# Fitting an antibody to an acidic loop and a basic helix

This site asks one binder to satisfy several kinds of chemistry at once. A loop crowded with carboxylates lies near a patch of nonpolar side chains, which is bordered by a positively charged helix. The target is the protein component of ribonuclease P from Nesterenkonia, and the binder is an antibody Fv.

Target sequence: MLPRDHRLTASRDFGAVMRRGARAGGSAVVVTVLFRQTEPDTERDAEPAPWRGGLIVSKAVGNAVVRHRTQRRLRHILAELMAEPGLIPEGVGVDVVVRALQQVPETSHEELLGEVRSGIRRAVKKARRHLERTDA

Starting antibody: VH: EVQLQQSGAELVRAGSSVKMSCKASGYNFETSVMNWVKQRPGQGLEWIGYIQIFFDLTKYNEKFKGKTTLTVDKSSSTAYMQLRSLTSEDSAVYFCARFTPYSTNGDGYYWGQGTTLTVSS VL: DIQMTQTTSSLSASLGDRVTISCRASQDISKYLNWYQQKPDGTVKLLIYYASKLGSGVPSRFSGSGSGTDYSLTISNLEQEDIATYFCQQVRSLPFTFGGGTKLEIK

Structure prediction before any mutation:
């Protein structure tokens, strides 16, 4: 289960990721990444979390038992990967949403971990390129 | 193992410029933040600025704007600091340092060995 | 700019002593404070981050405490290798300012 400070729970914040985030798809998941800020900024009253995560697991994945199992698998994977050194840029806030596709129940742990890692890496690069294009 | 290897000591004339380097190894340079810090002999430390390498985003202490330029070469994992219009006030040891307020552990904090700059009149 | 003050510039103690080094910020920095050790050869190492969290590989005889504007570094059971200058730094807001340092000598 994701720590409370690392949960993307406000519908406004979740919606912002889905509207403005950069997406990278694979066979088992689609990862969407949005940078909340591009510089260290500690002037807020509370300690900011470096990342927040959310999941989308629809009925296309399976029944309620299958969906709950899928949510647990992806939470664990996301927590592990977002702690991985060098995967996300340092000193910025990163919001990540992982959408499970219907293949997840038949995807091994190792394959699913690799798919989410690759998706994060590609979505992070896409999110950077989007900013560069906007600045041109 | 993480290393920040800085270029050697410099002796330069007042009014000229100097460019010093900081080569990083043992971690993912591209996603990190590189800071530069000045220490005059027998004095404390001054933060010069940083570059967030992934975004090529620089922030400077206002005191050092116009004096300094921070750049990187991602392909060689090397950060650079150029100082211009040198005076005796620029004679100091200069450190590169990897640190950020959002680090999740203490492993992200490393300092180079320092580069001594001496400015002659 | 947030000013960081270490009122004690030099401090002498005996092996095995407990010493405390103080650092005060000109405004609330919400525990965004680091402590560094600079050895006589000039090398710098992180000791404490976020006011009280121990840096990687740092002996447990080092501890940090404080909140708001007042912070301290404590060294228990002082050892010969603790001869150094100790700096605090705030990382709450730019520019990331340092205290003036406290030089520790062992008698």

Nothing here is measured in a lab: the structures are computed, and each effect is judged from the predicted interface. Numbering runs sequentially along each chain, without an antibody numbering scheme. Each variant is compared with the working design, the best so far, which is initially the starting antibody.

## 1. Heavy-chain positions 54 and 55

The edits are F to Q at position 54 and F to H at position 55, in heavy-chain CDR-H2. F54 rests against target F35, P89, V124 and R128, while F55 meets F35, T38, P89, V92 and L131.

The pair is expected to reduce affinity sharply. No reliable binding mode emerges. Polar side chains probably suit this greasy patch poorly, though the two edits cannot be separated.

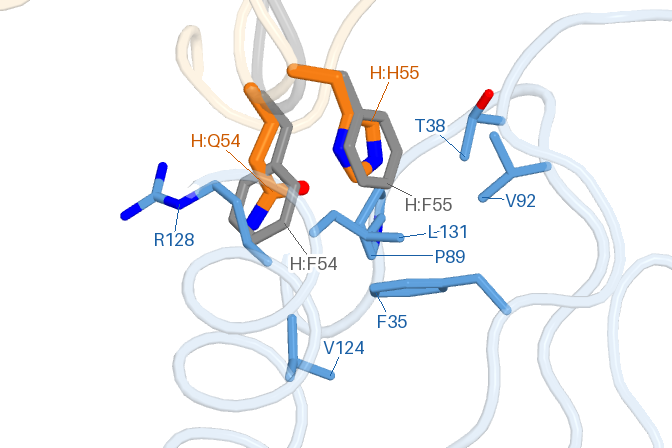
Heavy-chain F to Q at position 54 and F to H at position 55, overlaid on the earlier pose near F35, P89 and R128, with old side chains gray, new ones orange and target residues blue. Each close-up shows one of several predicted models, with close polar atoms joined by dashes; a bond that most other predictions lack is treated as absent in the text.

## 2. Heavy-chain 28 and light-chain 92

This variant combines heavy-chain N to K at position 28 with light-chain R to E at position 92. N28 hydrogen-bonds to the backbone of target G86. R92 hydrogen-bonds with target T42 and lies against E43.

Expected affinity falls steeply, and the antibody cannot be placed with confidence. A glutamate may be repelled by the acidic loop, but the lysine could also contribute.

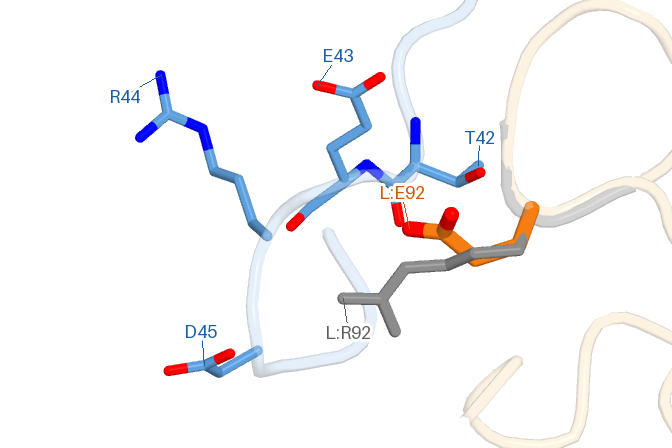
Light-chain R to E at position 92, overlaid on the earlier pose beside target T42 through D45.

## 3. Heavy-chain 28 and light-chain 32

Here heavy-chain N to S at position 28 accompanies light-chain Y to S at position 32. The asparagine contacts target G86, and the tyrosine leans on target P48.

Affinity is expected to stay about the same. S28 only grazes G86, S32 finds no lasting partner, and heavy-chain T31 leaves target I88. These contacts seem dispensable here, but with no gain the working design stays.

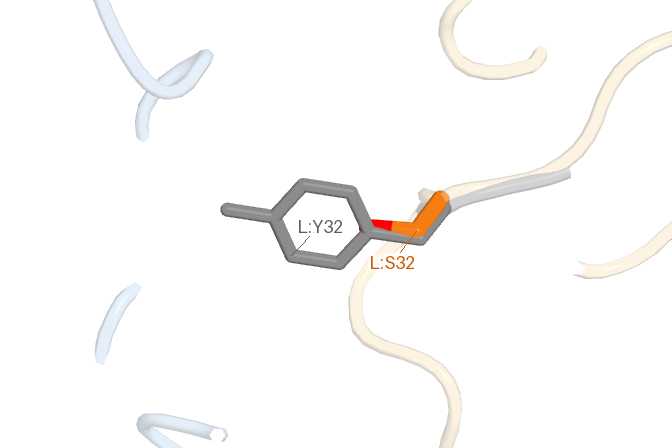
Light-chain Y to S at position 32, with the old binder overlaid on the new pose and no target residue near enough to draw.

## 4. Heavy-chain positions 52 and 55

The heavy chain takes Q to H at position 52 and F to Q at position 55. Q52 hydrogen-bonds to the backbone of target E90, and F55 covers the patch around F35 and L131.

Together they are expected to reduce affinity greatly, leaving no dependable pose. A polar replacement for F55 is again a plausible cause, as is disturbing the bond to E90.

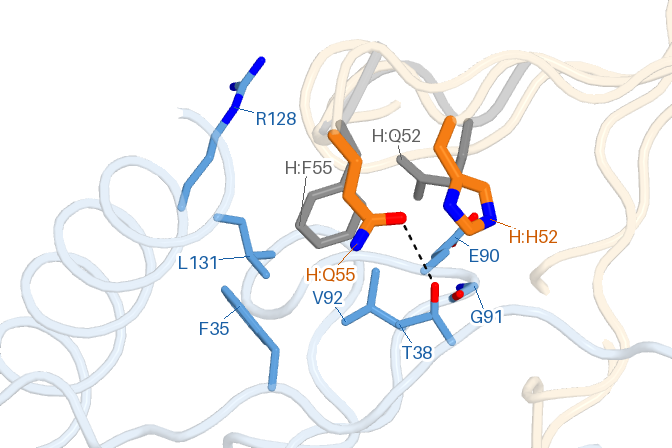
Heavy-chain Q to H at position 52 and F to Q at position 55, with target F35, E90 and L131.

## 5. Light-chain positions 50 and 92

Both edits are in the light chain: Y to R at position 50 and R to Q at position 92. Y50 sits against target E47, and R92 against T42 and E43.

A large reduction in affinity is expected. An arginine near E47 looks sensible on paper, but the predicted complex is too uncertain to show whether they pair or which edit does the harm.

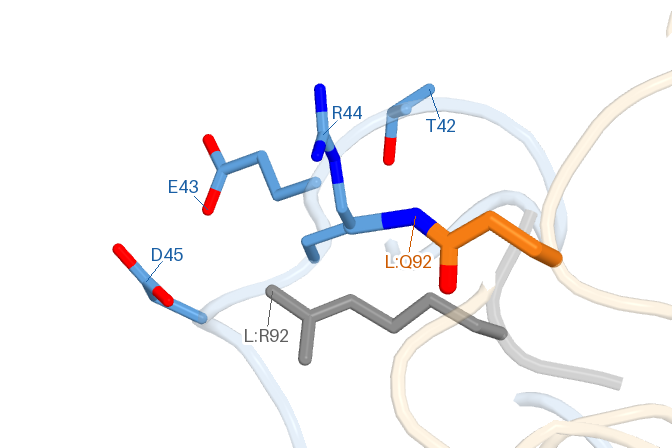
Light-chain R to Q at position 92, beside target T42 through D45.

## 6. Heavy-chain 54 and light-chain 32

Heavy-chain F to R at position 54 comes with light-chain Y to N at position 32. F54 lies between target P89, V124 and R128, and Y32 touches P48.

This combination is expected to reduce affinity severely, and it gives no trustworthy placement. Since variant 3 tolerates losing Y32, suspicion falls on R54, which would bring positive charge toward target K125 and R128.

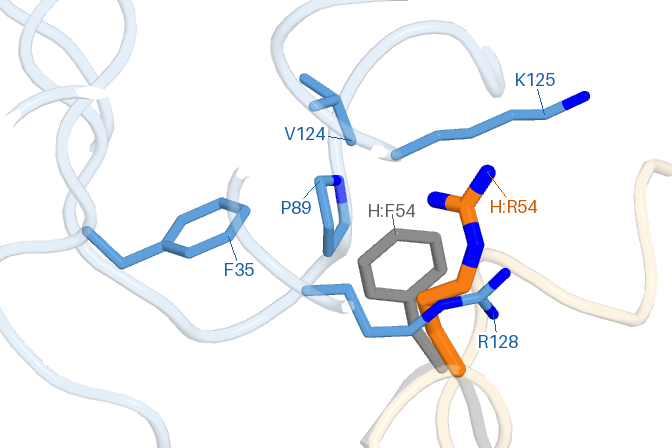
Heavy-chain F to R at position 54, overlaid on the earlier pose near target V124, K125 and R128.

## 7. Light-chain position 92

The only edit is light-chain R to Y at position 92, replacing the arginine that contacts target T42 and E43.

On its own, it is expected to reduce affinity by a wide margin. The pose becomes unreliable, suggesting that the starting antibody depends on this arginine to hold the acidic loop.

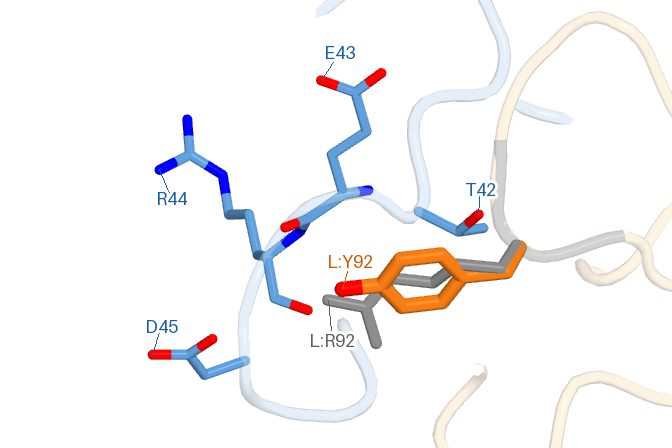
Light-chain R to Y at position 92, overlaid on the earlier pose beside target T42 through D45.

## 8. Heavy-chain 33 and light-chain 92

Heavy-chain V to T at position 33 is paired with light-chain R to P at position 92. V33 rests on target E90, while R92 hydrogen-bonds with T42 through both side chain and backbone.

Affinity is expected to drop heavily, with no convincing complex. Proline lacks both the charge and the backbone NH, which could explain the loss, though T33 is not tested alone.

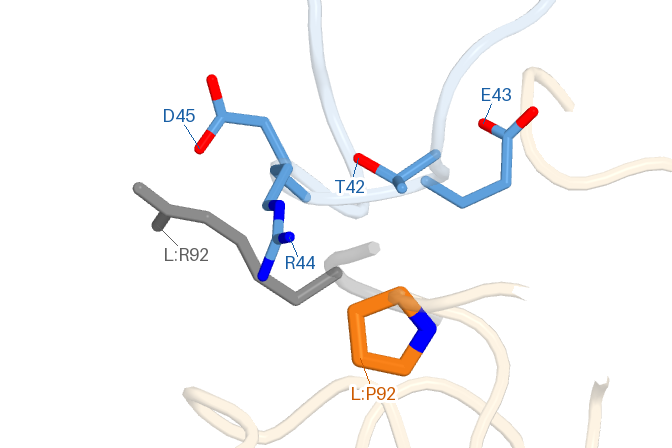
Light-chain R to P at position 92, with target T42 through D45.

## 9. Heavy-chain 33 and light-chain 93

The edits are heavy-chain V to I at position 33 and light-chain S to R at position 93. V33 contacts target E90, and S93 just brushes T42.

This pair is expected to enhance affinity, and it becomes the working design. I33 keeps the E90 packing and adds a backbone hydrogen bond to it. Heavy-chain F54 gains a backbone hydrogen bond to target R128, and T31 moves from I88 and P89 toward G86. R93 has no stable partner. A snugger fit at 33 or extra positive charge near the acidic loop could be responsible.

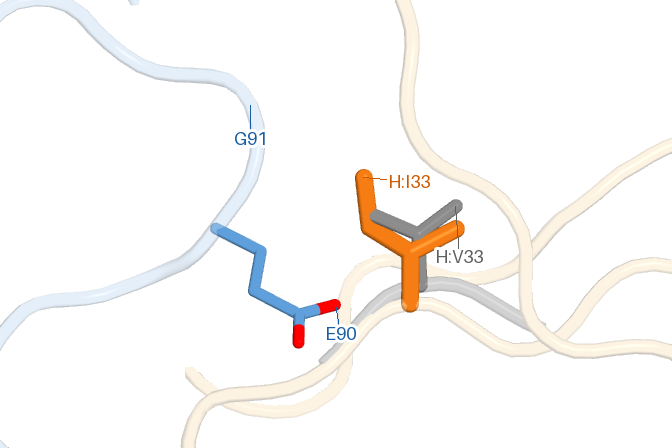
Heavy-chain V to I at position 33, next to target E90 and G91.

## 10. Heavy-chain 33 and light-chain 93

Next come heavy-chain I to F at position 33 and light-chain R to T at position 93. I33 packs and hydrogen-bonds with target E90, whereas R93 makes no persistent contact.

The variant is expected to reduce affinity and is set aside. F33 reaches E90 and G91 but loses the backbone bond, and T93 stays unengaged. Heavy-chain T31 loses its bond to G86, although T100 gains one to E90. The ring may be too bulky, or the missing charge may matter.

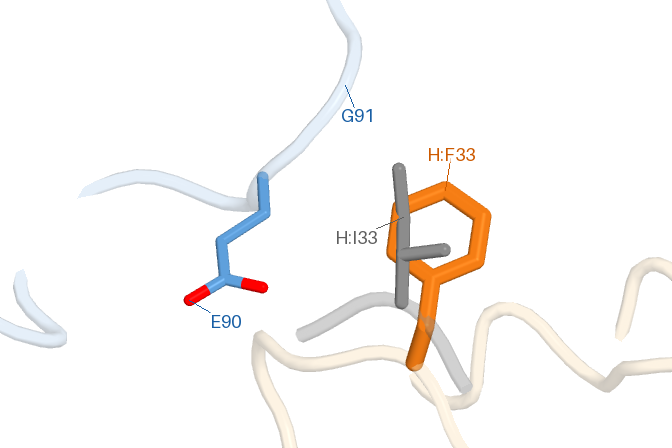
Heavy-chain I to F at position 33, next to target E90 and G91.

## 11. Heavy-chain position 102

This edit is Y to R at position 102, in heavy-chain CDR-H3. In the working design, the tyrosine packs against target P48.

The substitution is expected to enhance affinity and is carried forward. R102 lies along target T42 and hydrogen-bonds to the backbone of R44. Heavy-chain T100 gains a hydrogen bond to E90, and T31 returns to I88 and P89. A long, positive hydrogen-bond donor probably suits this acidic loop better than a phenol does.

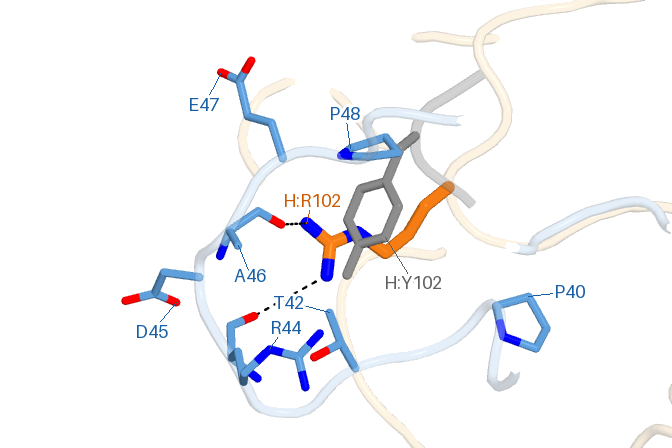
Heavy-chain Y to R at position 102, with target T42, R44, E47 and P48.

## 12. Heavy-chain 98 and light-chain 93

Heavy-chain R to N at position 98 is combined with light-chain R to Y at position 93. R98 forms a salt bridge with target E90, and R93 skims T42 and E43.

Reduced affinity is expected, so both arginines stay. N98 no longer engages the target, and Y93 only grazes R44 and D45. Heavy-chain K59 also loses its salt bridge to E39, and heavy-chain Y50 leaves P40. Weaker charge pairing is the likely reason.

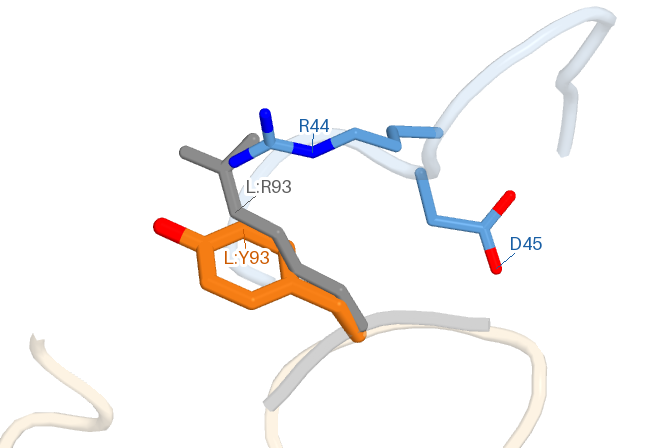
Light-chain R to Y at position 93 near target R44 and D45, with the old binder overlaid on the new pose.

## 13. Heavy-chain 105 and light-chain 92

This variant makes heavy-chain N to R at position 105 and light-chain R to Y at position 92. N105 has no regular target contact, while R92 now forms a salt bridge with target D45.

The combination is expected to enhance affinity and becomes the working design. Y92 packs on D45 and hydrogen-bonds to its backbone, while R105 lightly touches A83 and P85. Heavy-chain Y50 and L57 pick up contacts with target E39.

The same tyrosine edit is very costly in variant 7. Perhaps light-chain R93 and heavy-chain R102 now supply the charge that R92 provided, although R105 may also contribute.

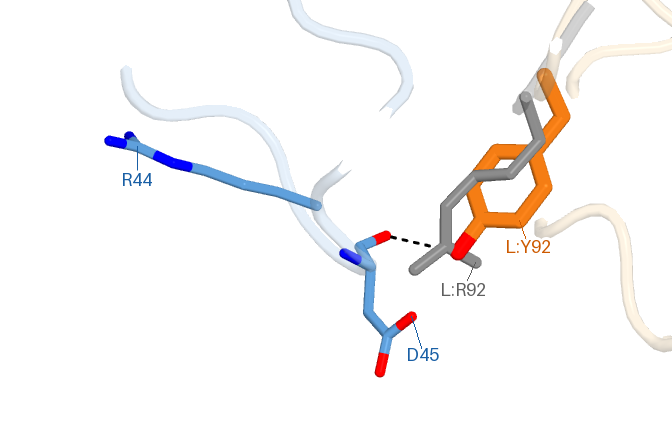
Light-chain R to Y at position 92, beside target R44 and D45.

## 14. Heavy-chain positions 52 and 54

The heavy-chain edits are Q to M at position 52 and F to I at position 54. Q52 bonds to the backbone of target E90, and F54 contacts P89, V124, K125 and R128.

They are expected to reduce affinity drastically, and no credible pose remains. Methionine cannot replace the amide's hydrogen bond, and isoleucine lacks a flat ring, so either could be at fault.

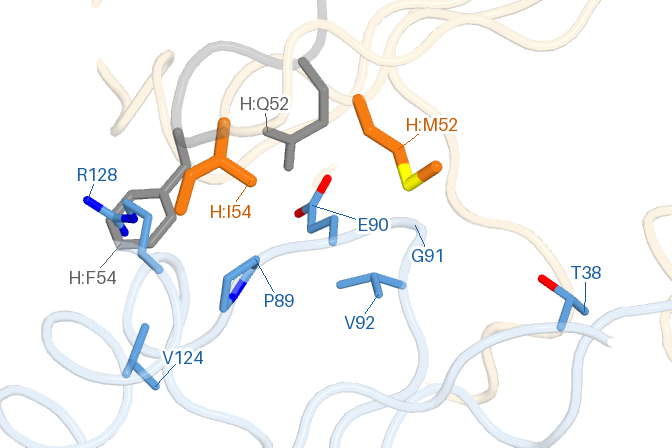
Heavy-chain Q to M at position 52 and F to I at position 54, with target E90, V124 and R128.

## 15. Light-chain position 92

The edit is light-chain Y to W at position 92, where tyrosine packs on target D45 and bonds to its backbone.

Expected affinity is essentially unchanged, and the working design keeps Y92. W92 retains the packing without the hydrogen bond, suggesting that either ring serves in this context.

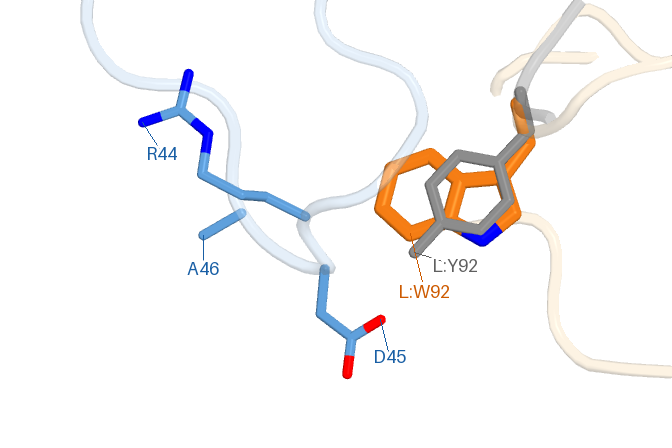
Light-chain Y to W at position 92, with target R44, D45 and A46.

## 16. Heavy-chain position 54

Heavy-chain F to S at position 54 removes the ring lying against target P89, V124, K125 and R128.

This single edit is expected to reduce affinity greatly. S54 touches only R128, and the pose shifts. Heavy-chain Q52 and F55 gain contact with target V92, but E30 loses its salt bridge to R128, and N28 and T31 lose their bonds to G86. The ring appears to anchor its neighbors too, consistent with the losses when position 54 holds Q, R or I.

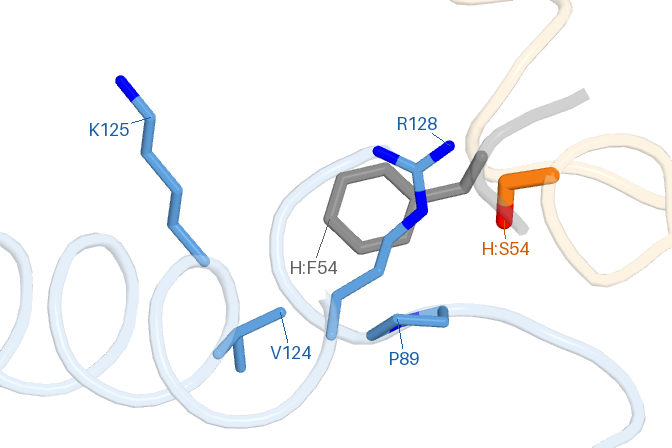
Heavy-chain F to S at position 54, with target P89, V124, K125 and R128.

## What this target wants from a binder

The best design is variant 13, with heavy-chain I33, R102 and R105 and light-chain Y92 and R93. Its interface is confidently modelled, and its affinity is expected to be far higher than the starting antibody's.

Final antibody: VH: EVQLQQSGAELVRAGSSVKMSCKASGYNFETSIMNWVKQRPGQGLEWIGYIQIFFDLTKYNEKFKGKTTLTVDKSSSTAYMQLRSLTSEDSAVYFCARFTPRSTRGDGYYWGQGTTLTVSS VL: DIQMTQTTSSLSASLGDRVTISCRASQDISKYLNWYQQKPDGTVKLLIYYASKLGSGVPSRFSGSGSGTDYSLTISNLEQEDIATYFCQQVYRLPFTFGGGTKLEIK

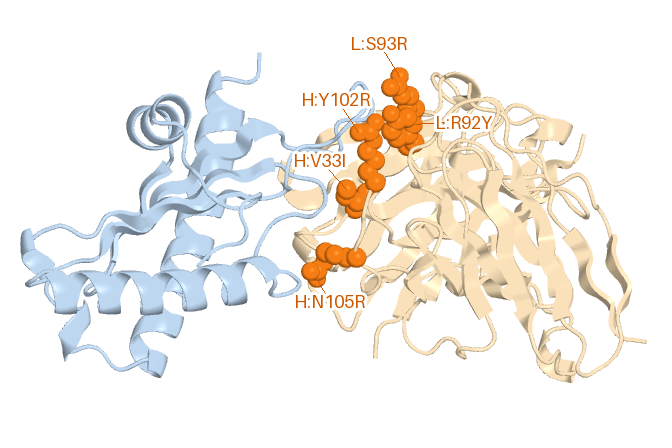
The whole final complex, with the target pale blue, the binder pale orange and side chains that differ from the start as orange spheres.

The predictions favor phenylalanines at heavy-chain 54 and 55, covering the patch around target F35, P89, V124 and L131, with heavy-chain E30 pairing with R128. The evidence is strongest for F54, since F55 is never edited alone. Around target E90, they favor heavy-chain R98 for a salt bridge, Q52 and T100 for hydrogen bonds, and a medium-sized aliphatic residue at 33.

Along the acidic loop, the predictions favor positive charge. In the final model, heavy-chain K59 pairs with E39, heavy-chain R102 with E47, and light-chain R93 with D45. An aromatic residue at light-chain 92 is favored only in this more arginine-rich background.

The predictions argue against small or polar replacements for the CDR-H2 phenylalanines, and against removing positive charge near the target's carboxylates unless other residues supply it.